Mutating a minibinder against a Nocardia DUF397 domain-containing protein

The target is a DUF397 domain-containing protein from Nocardia: MATTARRQGPDSGWFTSSFSNNGNQCVEVRITDEQVYVRDSKFQATPETPHPTIAVPTTLWTTFLHCLLLGSPHPTVSAHVTPDGSATLRHAGTTLEFTAEEWTAFVAGVRENEFAVVG

The starting binder is: SNANLSPEERAMVRFHRELIRSYLKELRGTPEERRYARARKKGKTPKQGLRVETKAFYAVLRKRAAN

The predicted pose of the binder on its target:
Amino acid sequence: MATTARRQGPDSGWFTSSFSNNGNQCVEVRITDEQVYVRDSKFQATPETPHPTIAVPTTLWTTFLHCLLLGSPHPTVSAHVTPDGSATLRHAGTTLEFTAEEWTAFVAGVRENEFAVVG
Amino acid sequence: SNANLSPEERAMVRFHRELIRSYLKELRGTPEERRYARARKKGKTPKQGLRVETKAFYAVLRKRAAN
């Protein structure tokens, strides 16, 4: 049976890995025709501190996912994974930090093709 | 067509093809490698090609995981 990413509300367009079963700590992804956006669900945005968001062209996103699957570094979208499994994701001067639980669930979703650009 | 992609996007498509080709060298001669090579030739535009290659690539990964 194929897995399906979990939507983060009816109209948001943000979704997470189906493997993110425990609460509100997730890698959140939103996919459009030209850009993929990534943010940290555990961040509490305010008017003074907007939600940090990595924006990646769809072509770069697709190649980044394949790099993750092959264990190879991507030339412009970096994911540094520490020994405990936590990860730092960086692109175009924006950095997001994810816990080991969040990153592991995200990668499991990548392996199941849950974050592929369609269309 | 490639004419609608930025220079960065064109470089990334080339990088992607080299990445997958390098990986598939370890699978040279297998039915999976041949299926990927055929699928790669069917794309008429760079975006269509990437989508077709992605589908074939996941099929290779799933076959290896089952073994």

All structures and effects on binding described here are computed predictions, not laboratory measurements.

Q: Binder Glu53, in helix 3, has no steady contact with the target. What is the impact of Glu53→Leu on binding strength?

A: Predicted binding strength decreases, so the starting binder remains the parent sequence. The variant cannot be placed reliably on the target, and the contacts do not explain why.

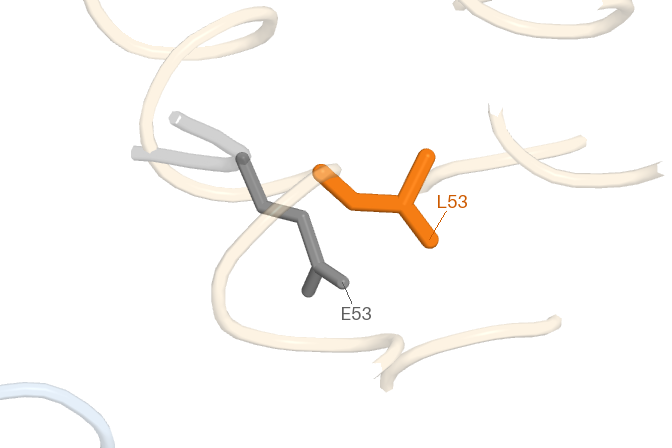
Glu53→Leu, with the old side chain gray and the new one orange; target residues, blue in close-ups, are too distant to appear here. These views use one predicted model apiece and draw its polar contacts as dashes; the text goes by what most predictions agree on, which may be fewer bonds.

Q: Binder His16, in helix 1, rests against target Thr63 and His66 and hydrogen-bonds to the latter. Does His16→Asn make the association less stable?

A: Yes, the modelled association is less stable, with no dependable binding position. Asparagine can hydrogen-bond too, but it may be too short to replace the histidine ring.

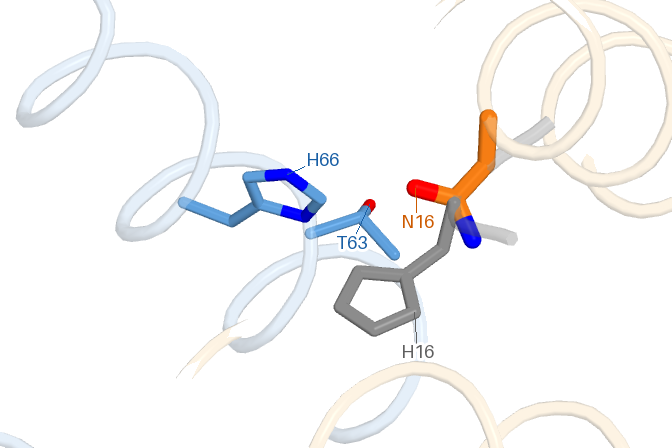
His16→Asn beside target Thr63 and His66.

Q: Binder Phe15 touches target Cys67 and Pro75, Tyr23 meets target Leu70, and Leu50 meets target Thr59. Binder Tyr58 lies against target Leu69 and Asn113 and hydrogen-bonds to the Val110 backbone. What happens with Phe15→Pro, Tyr23→Gln, Leu50→Pro and Tyr58→Phe?

A: Predicted binding goes down, and no clear complex emerges. Prolines may distort both contacting helices, and phenylalanine lacks tyrosine's hydrogen-bonding hydroxyl, but these effects cannot be separated.

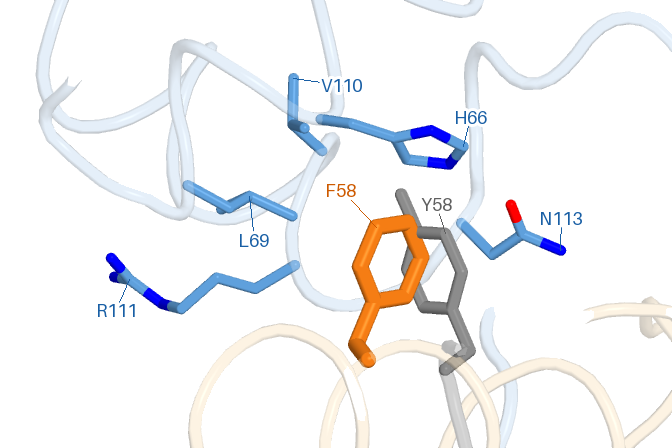
Tyr58→Phe among target His66, Leu69, Val110, Arg111 and Asn113.

Q: Binder Thr54, in helix 3, touches and hydrogen-bonds to target His66, while binder Pro7, Glu18 and Ser22 in helix 1 have no steady target partners. How do Pro7→Ala, Glu18→Arg, Ser22→Lys and Thr54→Asn affect recognition?

A: Predicted recognition improves greatly, and this variant becomes the parent sequence. Asn54 hydrogen-bonds to target His66 and Asn113, and binder Phe57 gains contact with target Leu69. The amide's ability to bridge polar groups is a plausible cause, although the other mutations may contribute without touching the target.

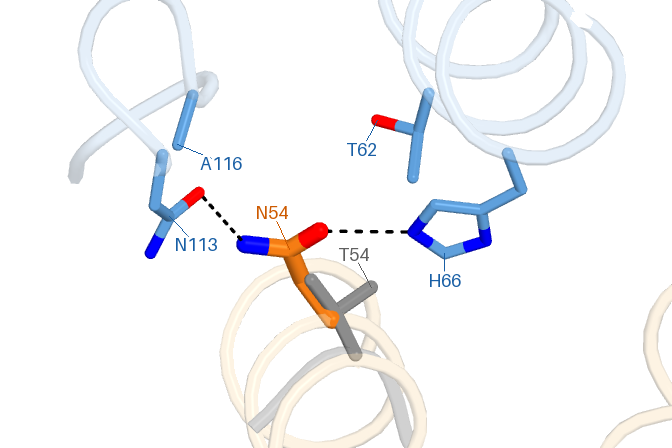
Thr54→Asn near target Thr62, His66, Asn113 and Ala116.

Q: Binder Glu9 now touches target Leu60, while Lys47 forms a salt bridge with target Asp33 and touches target Gly119. Binder Pro31, in helix 2, has no steady target contact, and Tyr58 keeps its earlier partners. Suppose Glu9→Asp, Pro31→Lys, Lys47→Ala and Tyr58→Ala are introduced: what happens?

A: Binding is expected to weaken sharply, and the binder's placement becomes uncertain. Alanine can supply neither the ring nor the hydroxyl of Tyr58, a possible cause that this combination does not isolate.

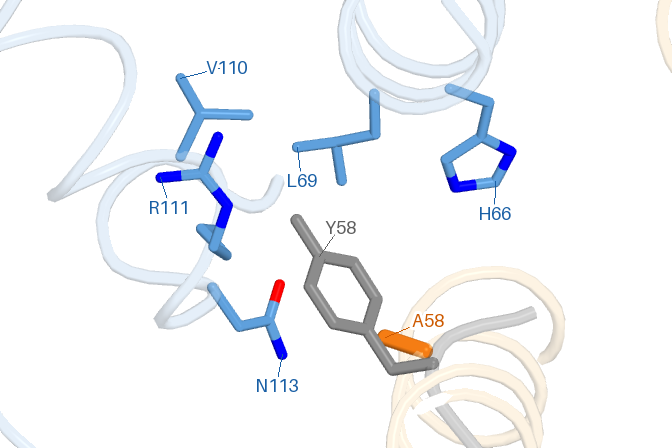
Tyr58→Ala laid onto the parent sequence's pose, near target Leu69, Val110 and Asn113.

Q: Binder Leu5, in the loop before helix 1, leans on target Pro57. Would you keep the Leu5→Thr variant or drop it?

A: Either way, predicted binding hardly shifts, and the parent sequence retains leucine. Thr5 makes no steady contact, binder His16 loses its hold on target His66, and binder Phe15 reaches target Thr63. The loop contact seems dispensable.

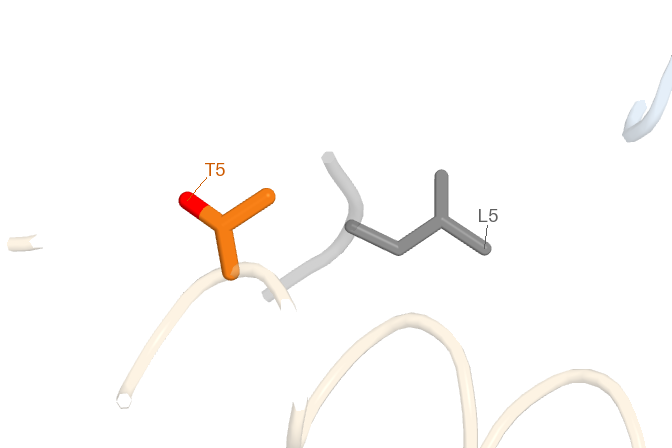
Leu5→Thr, with the old binder laid onto the new pose and no target residue close enough to draw.

Q: Binder Phe57, in helix 3, covers target His66, Leu69 and Leu70. Binder Glu9, Tyr23 and Tyr58 still meet target Leu60, Leu70 and the Leu69 region, respectively. What is the impact of Glu9→Asn, Tyr23→Lys, Phe57→Asn and Tyr58→Glu?

A: Computed binding strength decreases steeply, leaving no trustworthy arrangement. Polar and charged side chains are probably poor replacements for aromatic rings over the target's leucines, where burial strips away their water.

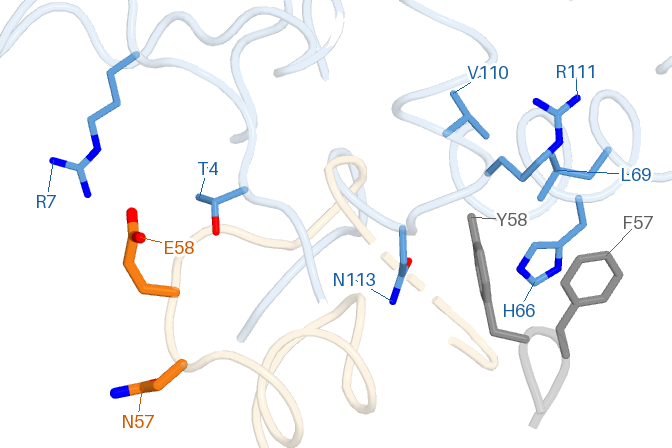
Tyr58→Glu and Phe57→Asn laid onto the parent sequence's pose, near target His66, Leu69, Arg111 and Asn113.

Q: Binder Lys47, in helix 3, pairs with target Asp33 and touches Gly119. Does Lys47→Met make the association less stable?

A: No, it is predicted to become more stable, and Met47 enters the parent sequence. Methionine settles against target Thr58, Thr59 and Val117. Binder Leu19 and Arg51 gain contact with target His66 and Gly119, respectively, while binder Met12 leaves target Pro75. A flexible nonpolar chain among methyl groups may be worth more than the salt bridge.

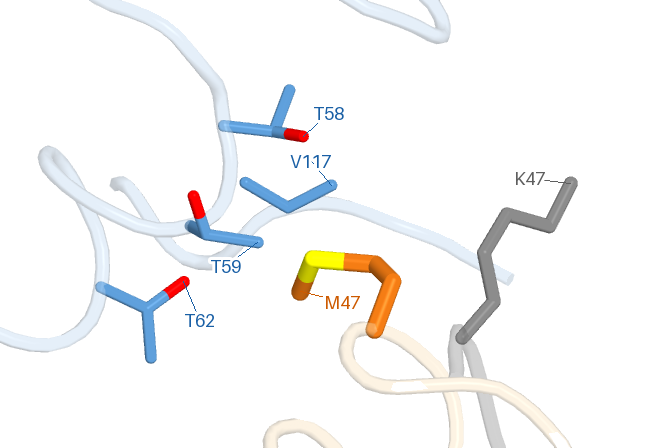
Lys47→Met, with the old binder laid onto the new pose, beside target Thr58, Thr59, Thr62 and Val117.

Q: Binder Leu61, late in helix 3, only grazes target Leu69. What happens to binding in the Leu61→Val variant?

A: Predicted binding stays put, and so does the parent sequence. Val61 brushes target Leu69 and Arg111, while some helix 1 contacts rearrange. This position seems peripheral enough to accept a smaller nonpolar residue.

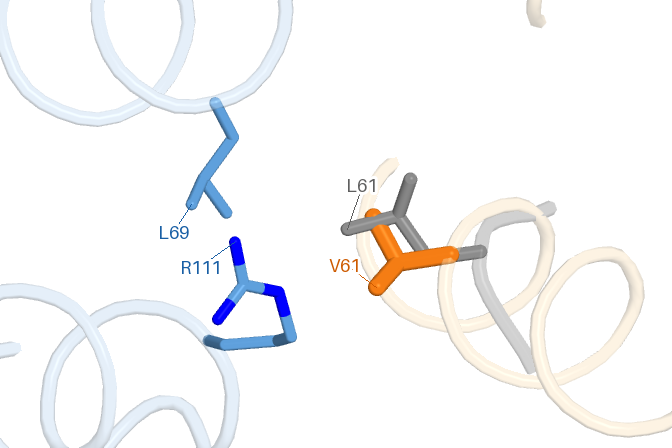
Leu61→Val beside target Leu69 and Arg111.

Q: Binder Asn54 hydrogen-bonds to target His66 and Asn113. Can you help me understand how Asn54→Thr affects recognition?

A: Modelled recognition suffers, so asparagine stays. Threonine still touches target His66 but makes neither hydrogen bond, and binder Met47 and Tyr58 lose target Val117 and Arg111, respectively. This lone reversal supports a contribution from Asn54 itself, probably through the reach of its amide.

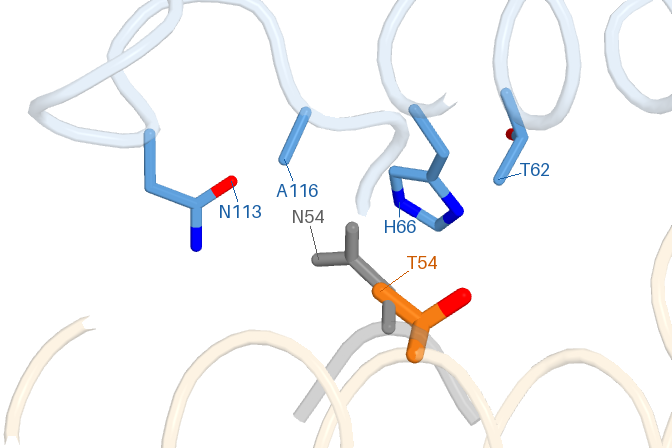
Asn54→Thr near target Thr62, His66, Asn113 and Ala116.

Q: Binder Arg51, in helix 3, hydrogen-bonds to the backbone of target Val118 and Gly119. Binder Tyr23 touches target Leu70, and binder Asn54 and Tyr58 retain their hydrogen bonds. Suppose Tyr23→Val, Arg51→His, Asn54→Val and Tyr58→His are introduced: what follows?

A: Binding is predicted to weaken greatly, with no convincing fit. Valine cannot reproduce the amide's bonds, and smaller residues at 23 and 58 may uncover the target's leucines, though no single mutation can be blamed.

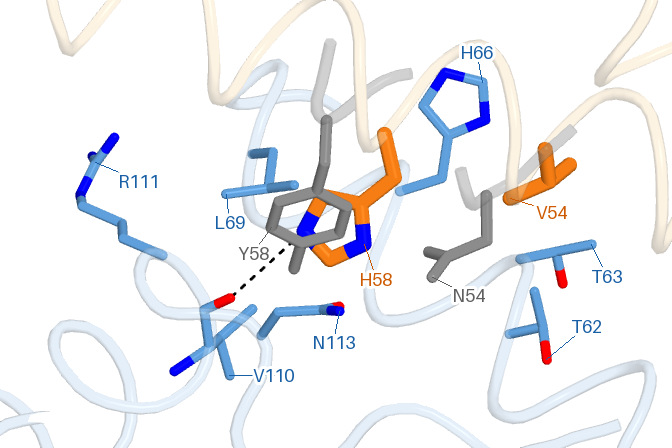
Tyr58→His and Asn54→Val near target His66, Leu69, Val110 and Asn113.

Q: Binder Phe15 touches target Cys67, His74 and Pro75, and binder Leu19 touches target His66, Cys67 and Leu70. Binder Tyr23 and Asn54 sit as before. Would you keep or drop a variant with Phe15→Ala, Leu19→Phe, Tyr23→Met and Asn54→Thr?

A: Drop it; computed binding suffers badly, and the complex is poorly defined. Threonine at 54 is already unfavorable alone, and reshaping the nonpolar face of helix 1 may add to the cost.

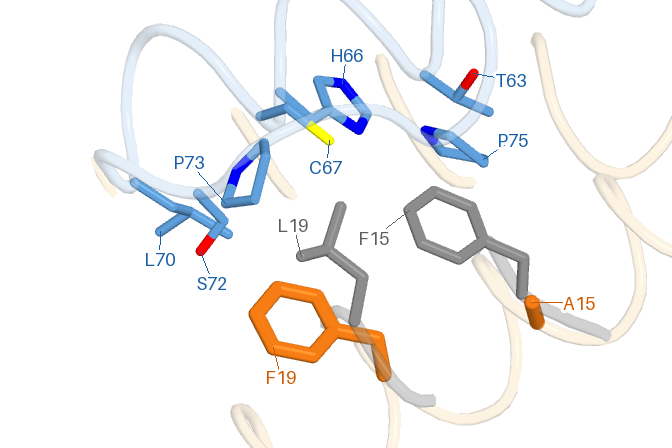
Leu19→Phe and Phe15→Ala laid onto the parent sequence's pose, near target His66, Cys67, Leu70 and Pro75.

Q: In helix 1, binder Glu9 currently lacks a steady partner, while Phe15 lies against target Cys67, His74 and Pro75. What is the impact of Glu9→Asp with Phe15→Ala?

A: Predicted binding strength increases, and both mutations join the parent sequence. Asp9 touches target Leu60, binder Leu5 gains target Pro57 and Leu60, and binder Met12 regains target Pro75. Binder Ala15 and Leu19 lose contact. Removing the ring may let the helix settle differently, but either mutation could be responsible. Both appear in earlier losing variants, so a poor combination does not condemn each member.

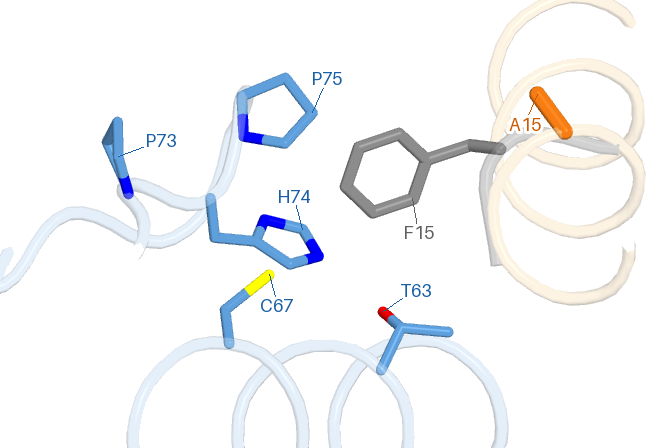
Phe15→Ala near target Thr63, Cys67, His74 and Pro75.

Q: Binder Tyr23 and Leu61 touch target Leu70 and Leu69, respectively. Binder Asn54 bridges target His66 and Asn113, and Tyr58 meets target Leu69, Val110, Arg111 and Asn113. Do Tyr23→Leu, Asn54→Asp, Tyr58→Ala and Leu61→Gln make the association less stable?

A: Yes, the predicted association is far less stable. Leu23 and Ala58 have no steady contacts, Asp54 bonds only to target His66, and Gln61 just skims target Leu70. New contacts from binder Glu8 and Asp9 to target Thr76 apparently cannot offset the lost aromatic packing and hydrogen bonds.

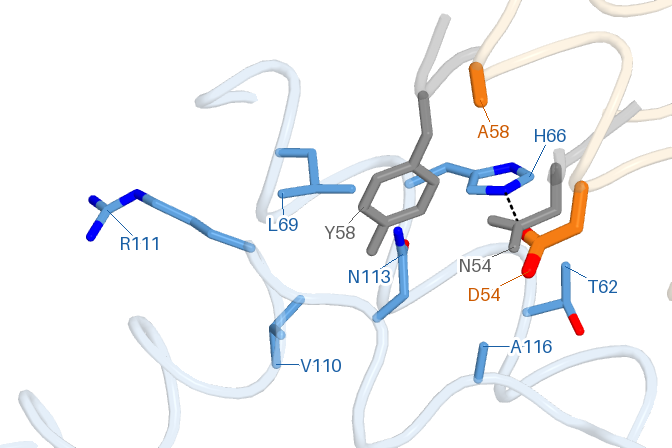
Asn54→Asp and Tyr58→Ala near target His66, Leu69, Val110, Arg111 and Asn113.

Q: Binder Arg51 lies against target Val118 and Gly119, hydrogen-bonding to the latter's backbone. What happens in the Arg51→Ile variant?

A: Predicted binding goes up, and this becomes the parent sequence. Ile51 gives up the hydrogen bond but stays against target Val118, while binder Leu50 gains target Thr63. A compact hydrophobic side chain probably suits the valine better than a long, charged one.

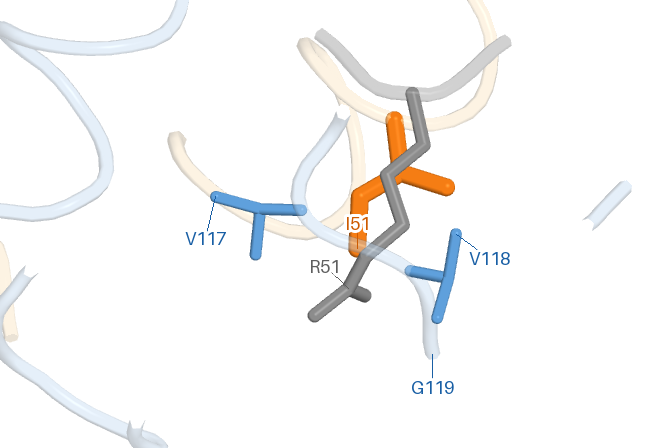
Arg51→Ile beside target Val117, Val118 and Gly119.

Q: Binder His16 still touches target Thr63 and hydrogen-bonds to His66. How does His16→Asn affect recognition in this parent sequence?

A: Predicted recognition suffers severely, with no reliable placement, so histidine stays. The same mutation is unfavorable in both backgrounds, suggesting that the ring's size and shape matter.

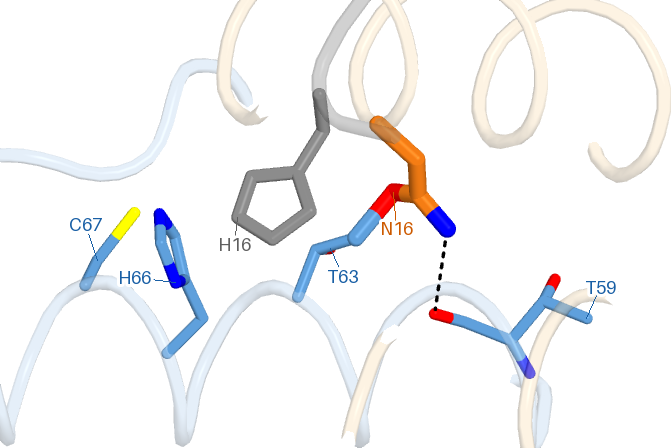
His16→Asn near target Thr59, Thr63, His66 and Cys67.

The best design, predicted to bind far better than the start, carries Pro7→Ala, Glu9→Asp, Phe15→Ala, Glu18→Arg, Ser22→Lys, Lys47→Met, Arg51→Ile and Thr54→Asn: SNANLSAEDRAMVRAHRRLIRKYLKELRGTPEERRYARARKKGKTPMQGLIVENKAFYAVLRKRAAN

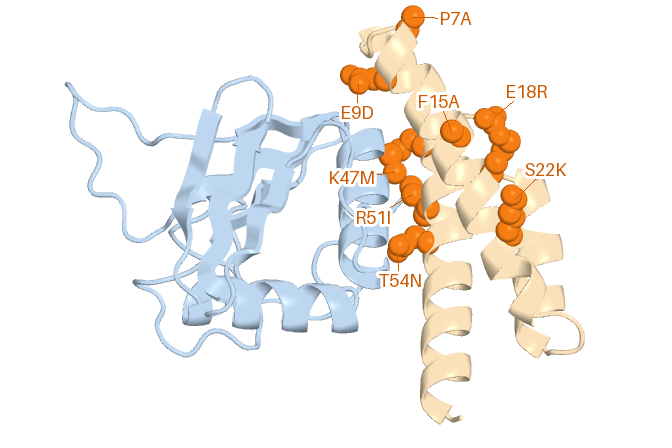
The final complex, with the target pale blue, the binder pale orange and side chains that differ from the start as orange spheres.

The predictions favor a binder whose helices 1 and 3 surround target His66 with well-placed polar groups: histidine at 16, and asparagine at 54, which also reaches target Asn113. They favor nonpolar side chains at 47 and 51, with methionine against target Thr58, Thr59 and Val117 and isoleucine against target Val118. Single mutations support each of these choices.

Evidence from combined mutations also favors aromatic binder residues at 23, 57 and 58 over target Leu69 and Leu70, with Tyr58 bonding to the target's Val110 backbone. Binder Met12 and Leu50 add nonpolar packing, while positions 5 and 61 tolerate the smaller residues tried, as does 15 alongside Asp9. The predictions discourage replacing His16 or Asn54, putting leucine at 53 and, less certainly, stripping those aromatic rings or placing prolines in the contacting helices.